# Binder design notes: a minibinder on a universal stress protein

The surface covered by this binder is mostly greasy: one strand of the target, the ends of nearby helices, and the loops between them. The target is a universal stress protein from Alphaproteobacteria, possibly one domain of a longer chain. The binder is a 72-residue minibinder.

Target sequence: MPQSLRKYLVIADDTPECRVAAHVAARRAKHSDKGRVVLLAVIEPTNFHHWLGVNDEISRDERKRREALLEELTEIVATEIEPPAECLVREGEVRGEIRRLINEDPEVKVLVLGASTGRKGPGPLISALARSNFAFADRHIPVLVVPGDLTPELIHQLA

Starting binder sequence: DKIDKIYDFIIVLYAIIKDKEYGIIHFIILIYPTEDGLEVELRTSNGEIIRVRASKKDSEKLIDAILKYLVR

Computed backbone of the complex, before any changes:
């Protein structure tokens, strides 16, 4: 039988709900046969303008920030499972890059999203996916939505 | 009949989460798109697992109810 991983995909950003999502993803991977975590950071490309040197500097700064974020999230994942998270930095539109990754990697089995619990709603990504009935890729996968204010104790209790 | 099933789920969801004064029940939500709608699995901090299926017609209402209840 072919050996297949079960990858839990987290979209990395600098929010408390993302940190909860990474922790929950690691917990779920821990309890899964061959569970793994994938951390995807997406950088939207800057528009070209007359200042080409400025664009290069902005891109390096954006990538550096994403890499630092991915290191932090990797440490969260490491508290729960031994295999390190797979870290990806992509450039493009967020939903398109998520769709592309899910379509390209059949081992991605669950998308894990942290929801803001504030009055502004759950966040723009969850809101956008909700409008598509969570059917956004050629291959349908479950989406695990977690409240972004879960404490570590609740994460261990729920995941 | 179909409407009653969706509203029954919403009533149950509301009852599970409304008890903020007496020790709040927390949850995570697994949403699975299907060819003709959605399946949702709710897992609560007190160990309950609740499943509901919705047709495409009703899935927007179901999602809106779930996401609205995430508001603190």
């Amino acid at each position: 039988m072919p050996q297949s991983l079960r990858k839990y995909l987290v979209i990395a950003d600098d929010t408390p709900e993302c940190r909860v999502a990474a922790h929950v993803a690691a917990r779920r991977a821990k309890h899964s046969d061959k569970g793994r975590v994938v951390l995807l950071a997406v950088i939207e490309p800057t528009n070209f303008h007359h200042w080409l040197g400025v664009n290069d500097e902005i891109s390096r700064d954006e990538r550096k920030r994403r890499e630092a974020l991915l290191e932090e999230l990797t440490e969260i994942v490491a508290t729960e499972i031994e295999p390190p998270a797979e870290c990806l930095v992509r450039e493009g539109e967020v939903r398109g890059e998520i769709r592309r990754l899910i379509n390209e990697d059949p081992e991605v089995k669950v998308l894990v999203l942290g929801a803001s619990t504030g009055r502004k709603g759950p966040g723009p990504l969850i809101s956008a996916l909700a409008r598509s009935n969570f059917a956004f890729a050629d291959r349908h996968i479950p989406v695990l939505v977690v409240p972004g204010d879960l404490t570590p104790e609740l994460i261990h209790q729920l995941a | 009949d179909k409407i009653d099933k969706i509203y029954d789920f919403i009533i149950v969801l509301y009852a599970i989460i409304k008890d903020k004064e007496y020790g709040i029940i927390h949850f995570i939500i697994l949403i699975y798109p299907t060819e003709d709608g959605l399946e949702v699995e709710l897992r609560t901090s007190n160990g309950e697992i609740i499943r509901v299926r919705a047709s495409k017609k009703d899935s927007e209402k179901l999602i809106d109810a779930i996401l609205k209840y995430l508001v603190r």

In the starting model, the binder's first strand lay along target residues 142 to 147, with backbone hydrogen bonds from Ile29 to the target's Val145 and from Ile31 to its Val143. Ile28 packed on the target's Leu144, Val146 and Leu158. The binder's second helix placed Ile63 against the target's Ala130, Asn133 and Phe134.

All of this is computed: a structure prediction model's reading of the interface, not a laboratory assay, supplied the poses and decided whether each mutant rose or fell. The starting design was the first reference. Each mutant was compared with the current reference and replaced it only if computed binding went up.

## 1. I28Y + L30V + P33Y + R43W

This mutant changed three first-strand residues and one in the second strand. Computed binding went far down, and the reference stayed. In the reference, Ile28 packed on the target's Leu144, Val146 and Leu158, Leu30 on Pro142 and Leu144, and Pro33 on Phe134, Ala135 and His140, while Arg43 sat near the target's Arg28, a like charge. The model could not place the mutant reliably, so there were no new contacts to read. Changing side-chain size at four places may have upset the fit, but no single swap can be blamed.

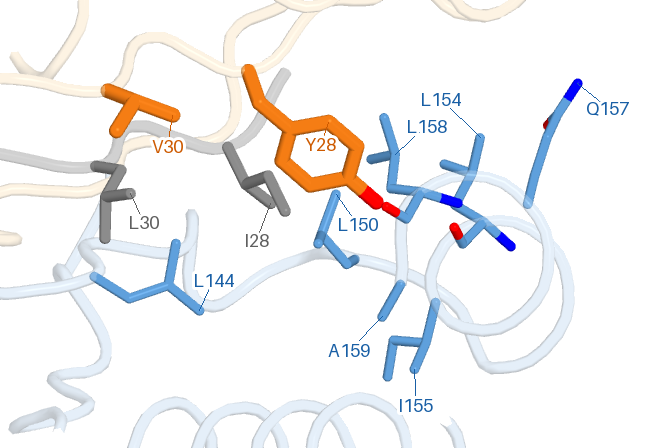
Close-up of I28Y and L30V laid onto the reference's pose, with old side chains gray, new ones orange and target residues, including Leu144, Leu154 and Leu158, blue. These views use one predicted model apiece and draw its polar contacts as dashes; some don't hold up in repeat predictions, and the text doesn't count them.

## 2. H26V + L38Q + V71S + R72Y

These swaps fell in the loop before the first strand, in the second strand and at the C-terminal end. Computed binding dropped a long way; the reference was kept. His26 had packed on the target's Leu150 and Leu154, whereas Val26 only grazed Pro147, perhaps because it is smaller. Gln38 touched Asn133 as lightly as Leu38 had. Ser71 made slight contact with Thr117, Gly121 and Pro122, and Tyr72 lost Arg72's light touch on Thr117. The backbone hydrogen bond from the binder's Ser45 to the target's Gln157 also disappeared.

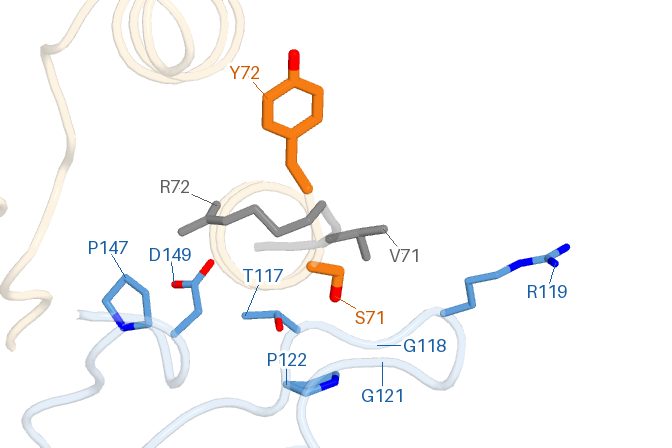
Close-up of V71S and R72Y near the target's Thr117, Gly118, Arg119 and Pro122.

## 3. L30T

Here a first-strand leucine became the smaller, more polar threonine. Computed binding held about level, so the reference did not change. Leu30 had packed on the target's Pro142 and Leu144; Thr30 made only light contact with those two and Val143. The binder's Tyr32 also lost its packing on Ile141. Position 30 apparently did not depend on a large greasy side chain.

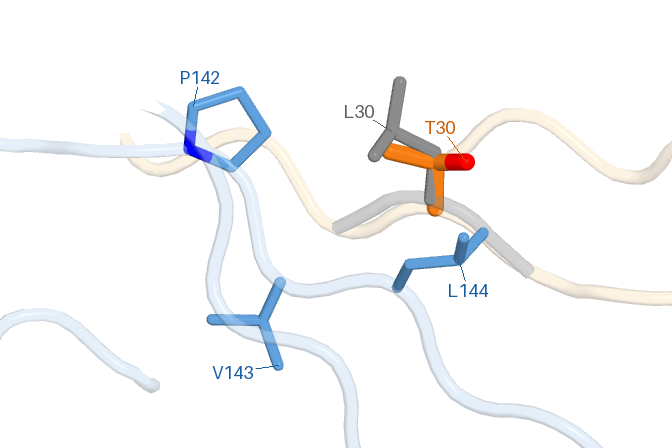
Close-up of L30T beside the target's Pro142, Val143 and Leu144.

## 4. F27V

Phe27, at the start of the first strand, was replaced by a smaller valine. There was no real change in computed binding, and the reference remained. Both side chains touched the target's Pro147 and Leu158 only lightly. Elsewhere, the binder's Leu67 gained packing on Ala130 and Leu70 on Pro122. With so little contact at the start, trimming the aromatic ring probably cost little.

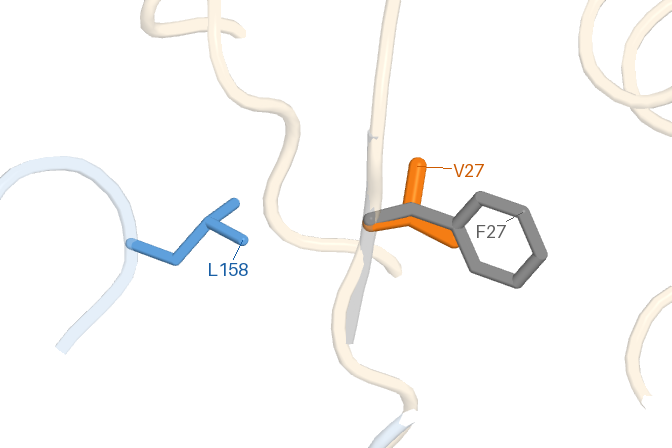
Close-up of F27V beside the target's Leu158.

## 5. L30K + S45H + S59L + L70I

The four swaps touched the first strand, a loop and the second helix. Computed binding went far down, leaving the reference in place. Lys30 still packed on the target's Pro142 and Leu144, but came close to Arg6 and Arg28, where like charges would be expected to repel. His45 packed on Leu158 but lost Ser45's backbone hydrogen bond to Gln157, and Leu59 replaced Ser59's hydrogen bond to Asn133 with packing. Ile70 lost Leu70's light contacts. With four changes together, the lysine is only a suspect.

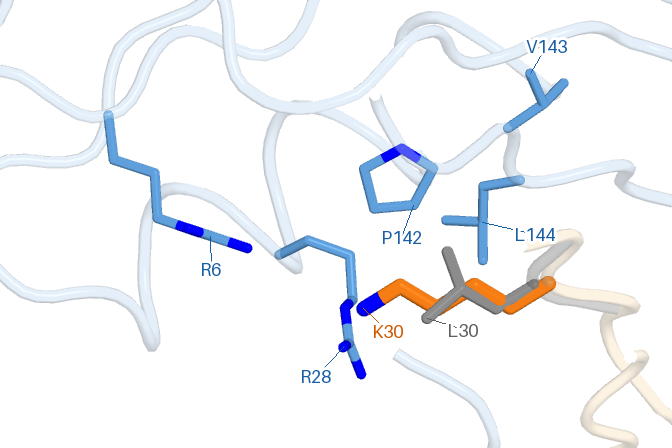
Close-up of L30K with the target's Arg6, Arg28, Pro142 and Leu144.

## 6. I28V + I29E + I63G + R72K

Two first-strand residues, one in the second helix and one near the C-terminus were changed. Computed binding fell steeply, and the reference stood. Ile28 had packed on the target's Leu144, Val146 and Leu158, Ile29 had paired through its backbone with Val145, and Ile63 had packed on Ala130, Asn133 and Phe134; Arg72 had only brushed Thr117. No dependable pose was predicted for the mutant. A charged glutamate and a glycine without a side chain both seem poor matches for greasy surroundings, though the swaps were not separated.

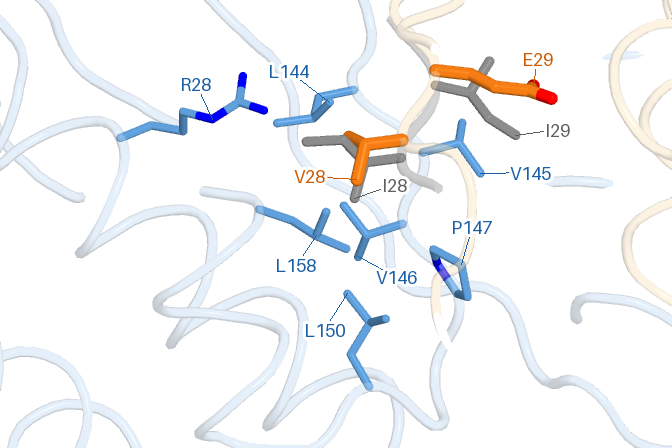
Close-up of I28V and I29E near the target's Leu144, Val145, Val146 and Leu158.

## 7. L30T + E35D + E60Q + V71F

This mutant combined L30T with swaps in a loop, the second helix and the C-terminal end. Computed binding went up, and it became the new reference. Thr30 again made only light contact. Asp35 hydrogen-bonded to the target's His140, which Glu35 had not reached steadily, and the side chain of Gln60 hydrogen-bonded to the backbone of Ala130, where Glu60 had only brushed Asn133. Phe71 packed on Ala115, Pro122, Val145 and Pro147, while Val71 had made slight contacts with Thr117, Gly118 and Arg119. The larger aromatic ring likely covered more greasy surface, but the gain belongs to the set.

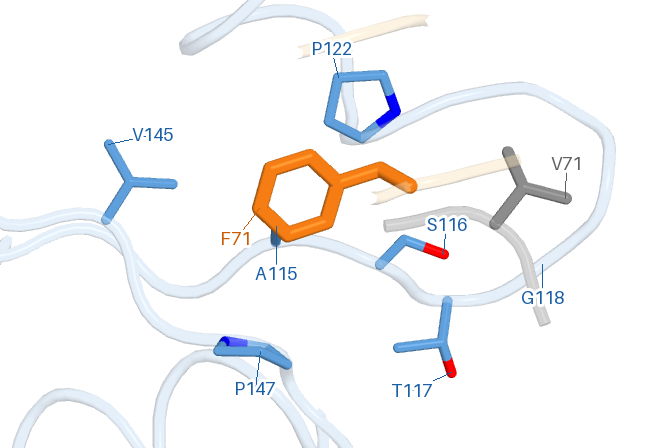
Close-up of V71F with the target's Ala115, Pro122, Val145 and Pro147.

## 8. I29L

In the first strand, isoleucine was exchanged for leucine. Computed binding stayed about the same, so the reference was retained. The backbone hydrogen bonds with the target's Val145 persisted, and Leu29 also packed on that residue. The binder's Ile28 gained packing on Val24 and Thr30 on Leu144, while Pro33 lost Ala135. The two side chains are equally greasy and alike in size, which fits the small effect.

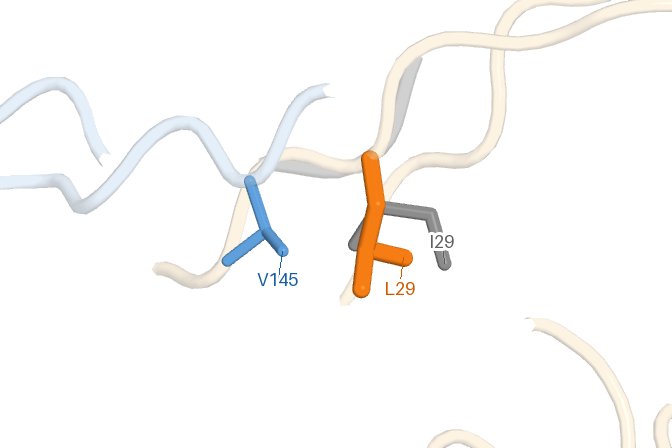
Close-up of I29L beside the target's Val145.

## 9. H26R + I31V + L67T + R72S

The changes ran from the loop before the first strand to the C-terminal end. Computed binding went far down; the reference was not replaced. Arg26 formed a salt bridge with the target's Asp149 and packed on Leu150, where His26 had packed on Leu154. Val31 kept both the packing on Phe134 and the backbone pairing with Val143. Thr67 touched only Ala130, losing Leu67's light contacts with Pro122 and Ile126, and Ser72 lost a slight touch on Gly118. Phe27's packing on Pro147 and Asp35's hydrogen bond to His140 also went. Those losses may have outweighed the new salt bridge.

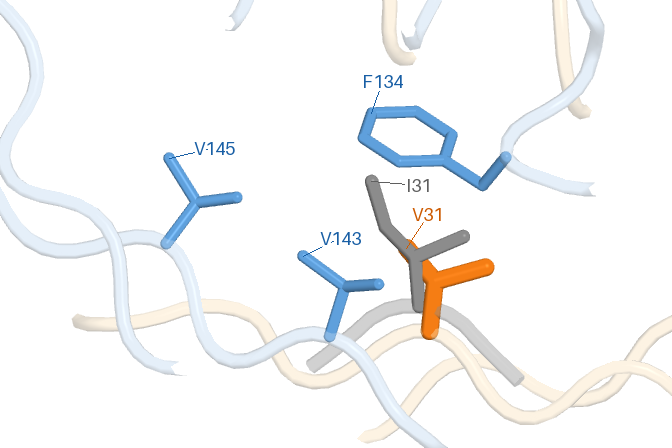
Close-up of I31V with the target's Phe134, Val143 and Val145.

## 10. I31D + T34I + I63M + L67W

One first-strand residue, one loop residue and two in the second helix were swapped. Computed binding collapsed, and the reference carried on. Ile31 had packed on the target's Phe134 and paired with Val143, and Ile63 had packed on Ala130, Asn133 and Phe134. Thr34 had lightly touched His140, and Leu67 had done the same with Pro122, Ile126 and Ala130. The mutant's pose was too uncertain to show what replaced them. A charged aspartate is an unlikely partner for Phe134, but the other swaps could have contributed.

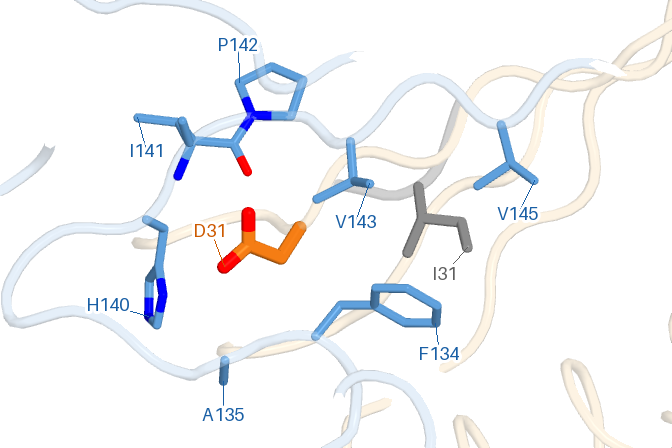
Close-up of I31D laid onto the reference's pose, near the target's Phe134, Pro142 and Val143.

## 11. T44L

A second-strand threonine became leucine. Computed binding went up, making this mutant the new reference. Both Thr44 and Leu44 made only light contact with the target's Leu158. The one clear gain was elsewhere, as the binder's Ile29 now packed on Val145. As a lone swap, T44L accounts for the rise, but the contacts hardly explain it; a greasier neighbor for Leu158 may have helped.

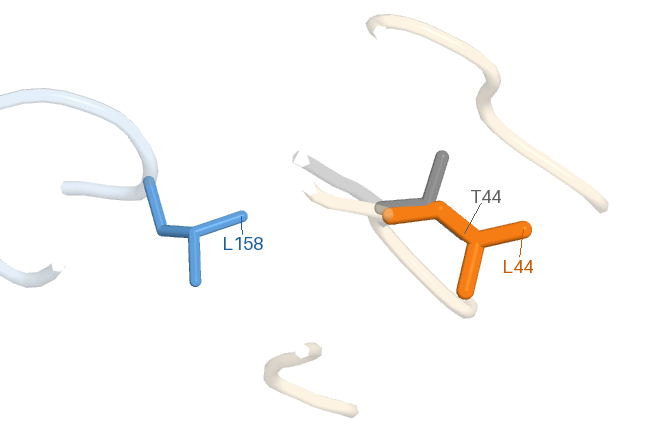
Close-up of T44L beside the target's Leu158.

## 12. S45A

Ser45, in the loop after the second strand, lost its hydroxyl group. Computed binding went down, and the reference stayed. Ala45 kept the backbone hydrogen bond to the target's Gln157 and even packed on Leu158. The listed contacts therefore do not explain the fall.

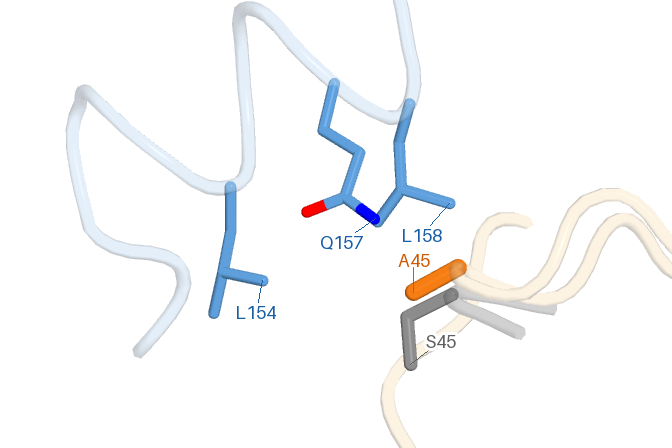
Close-up of S45A with the target's Leu154, Gln157 and Leu158.

## 13. Y32I + L38A + S59G + F71W

These swaps were spread over both strands, the second helix and the C-terminal end. Computed binding went far down, with the reference unchanged. Ile32 still packed on the target's Pro142, and Gly59 touched Asn133 as lightly as Ser59 had, but Ala38 lost its slight contact there. Trp71 packed on Ala115, Ser116, Thr117, Gly121 and Pro122, and its side chain hydrogen-bonded to the backbone of Ser116, yet Phe71's packing on Val145 was gone. Ile29 and Ile63 also lost packing, on Val145 and Ala130. The bulkier tryptophan may have disturbed the fit, although this group cannot prove it.

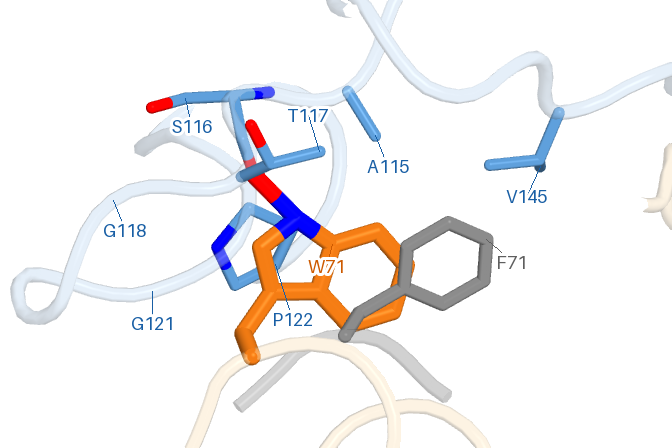
Close-up of F71W with the target's Ala115, Ser116, Pro122 and Val145.

## 14. D4L + I29L + I63L + D64Q

Two swaps exchanged isoleucine for leucine, and two replaced aspartates that made no steady contact with the target. Computed binding went up, and this mutant became the reference. Leu29 kept the pairing and packing with the target's Val145, and Leu63 kept Ala130, Asn133 and Phe134. Leu4 and Gln64 still made no steady contact. Ile28 gained Val24 and Leu150 but lost Leu144, while Pro33 exchanged Ala135 for Ile141. The rise may reflect this modest repacking, but the contacts do not show which swap mattered.

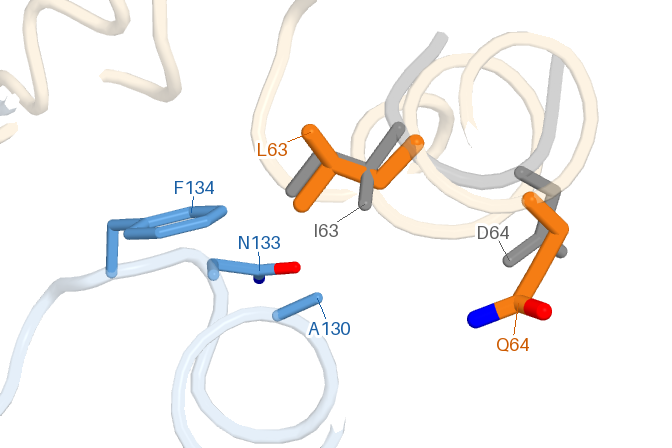
Close-up of I63L and D64Q near the target's Ala130, Asn133 and Phe134.

## 15. T30V + I31W + Q60T + R72T

This mutant altered two neighbors in the first strand, one helix residue and one near the C-terminus. Computed binding went down, so the reference held. Val30 still packed on the target's Leu144. Trp31 kept the backbone pairing with Val143 and spread over Ile126, Leu129, Ala130, Phe134, Val143 and Val145. Thr60 still packed on Arg131 but lost Gln60's hydrogen bonds to Asn133 and to the backbone of Ala130 and Arg131, probably because it is shorter. Thr72 made only light contacts, as Arg72 had. The wider tryptophan contact did not offset whatever was lost.

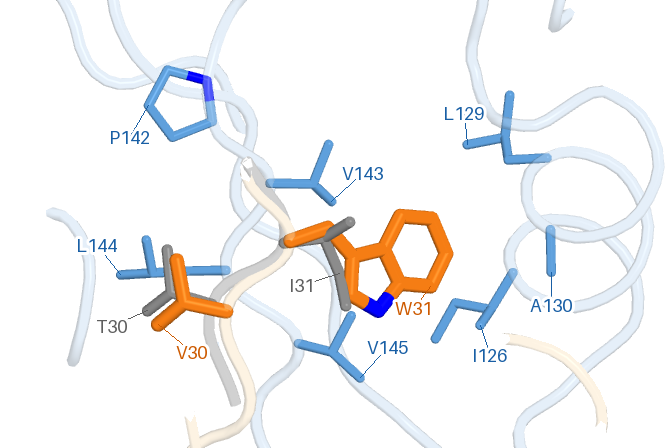
Close-up of I31W and T30V with the target's Ile126, Ala130, Val143 and Leu144.

## 16. L29I + Y32F + D35Y + S59P

Two first-strand swaps were joined by one in the following loop and one in the second helix. Computed binding went far down, and the reference survived. Ile29 matched Leu29's contacts with the target's Val145, Phe32 still packed on Pro142, and Pro59 still packed on Asn133. Tyr35, however, lost Asp35's hydrogen bond to His140, plausibly because it lacks the acidic group. Ile28 also gave up Val24 and Leu150 for Leu144. The lost hydrogen bond is the clearest change, not a proven cause.

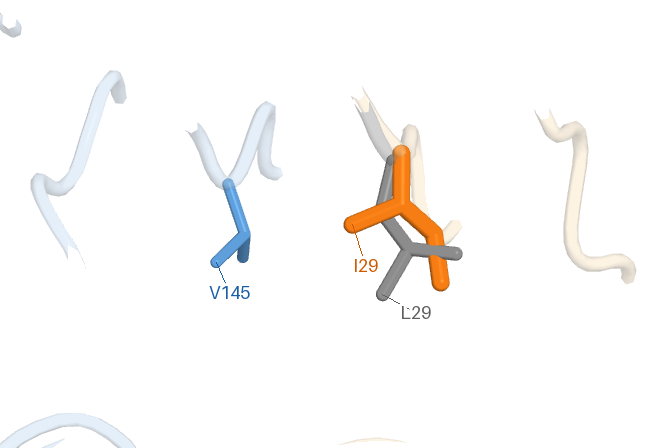
Close-up of L29I beside the target's Val145.

## 17. R72N

The C-terminal arginine became a shorter, uncharged asparagine. Computed binding was essentially unchanged, and the reference was kept. Arg72 had lightly touched the target's Thr117, Gly118 and Arg119; Asn72 still brushed the last two. So slight a contact probably left little to lose.

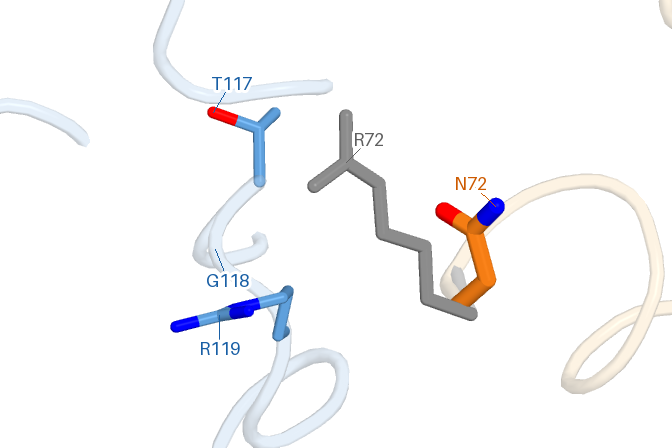
Close-up of R72N with the target's Thr117, Gly118 and Arg119.

## 18. F27I + I31Y + Y32D + L44I

Three of these swaps were in the first strand and one in the second. Computed binding fell far, leaving the reference as it was. Phe27 had packed on the target's Pro147, Ile31 on Phe134 with backbone pairing to Val143, and Tyr32 on Pro142, while Leu44 had lightly touched Leu158. The mutant had no trustworthy pose. Replacing aromatic Tyr32 with a charged aspartate probably suited Pro142 poorly, but its share of the drop is unknown.

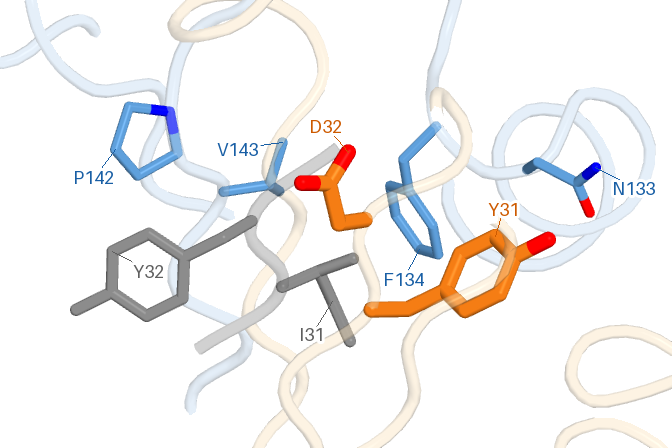
Close-up of I31Y and Y32D laid onto the reference's pose, near the target's Phe134, Pro142 and Val143.

## 19. K20Y

Lys20, in the first helix, was exchanged for tyrosine. Computed binding was about the same, and the reference stayed. Lys20 had made no steady contact with the target; Tyr20 lightly touched Thr117 and Pro147. Such faint contact probably added little.

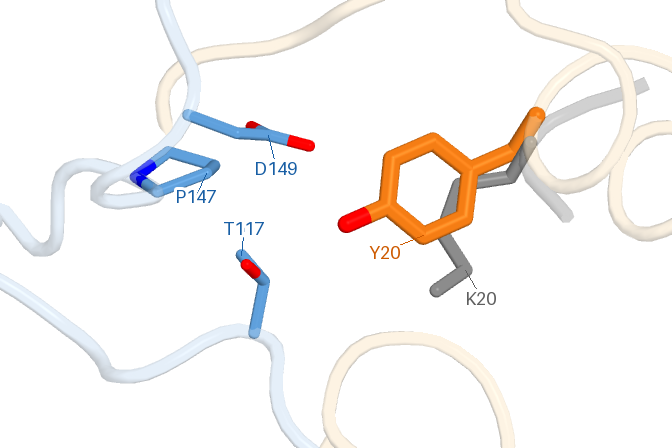
Close-up of K20Y with the target's Thr117, Pro147 and Asp149.

## The final design

The best design overall was the mutant from section 14, which also carried the swaps from sections 7 and 11. Its computed binding was far above that of the starting design.

Final binder sequence: DKILKIYDFIIVLYAIIKDKEYGIIHFILTIYPTDDGLEVELRLSNGEIIRVRASKKDSQKLLQAILKYLFR

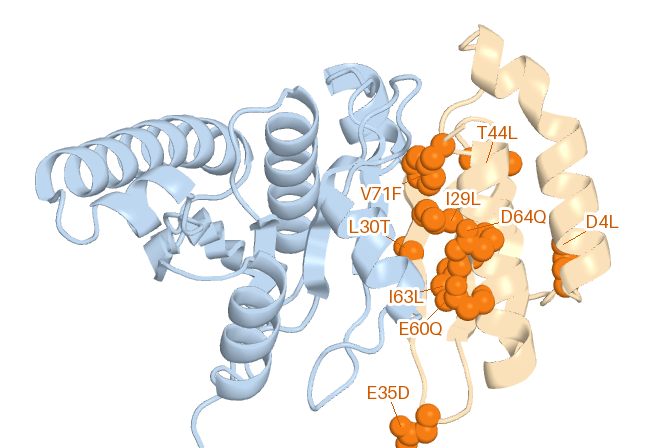
The whole final complex, with the target pale blue, the binder pale orange and the side chains that differ from the start shown as orange spheres.

## What this target wants from a binder

The predictions favored a greasy first strand that pairs with the target's Val143 and Val145 through the binder's positions 29 and 31. Leucine and isoleucine were interchangeable at 29 when tested alone. At 31, isoleucine was never bettered, but valine, aspartate, tryptophan and tyrosine were tried only in groups. Position 28 favored isoleucine against the patch around Val146 and Leu158, with the same caution. Position 30 accepted threonine as readily as leucine; a positive charge there is best avoided, since the target's Arg6 and Arg28 are close.

Around that core, a few polar contacts looked useful. Aspartate at 35 can reach the target's His140, and glutamine at 60 can reach Asn133 and the backbone of Ala130 and Arg131. Serine at 45 is worth keeping, since alanine alone lowered computed binding. Leucine at 44 was the clearest single gain, even though its contacts hardly changed.

Leucine or isoleucine at 63 suits the target's Ala130 and Phe134, while phenylalanine at 71 suits Ala115, Pro122 and Val145. Tryptophan at 71 touched more residues, yet its group fell far, so more contact did not guarantee a better result. Histidine at 26 and tyrosine at 32 also appear worth keeping, though their replacements were never tested alone. Positions 20 and 72 tolerated change and offer room for other needs. Above all, the predictions advise against putting charge into the greasy strand, and suggest testing bold swaps singly before combining them.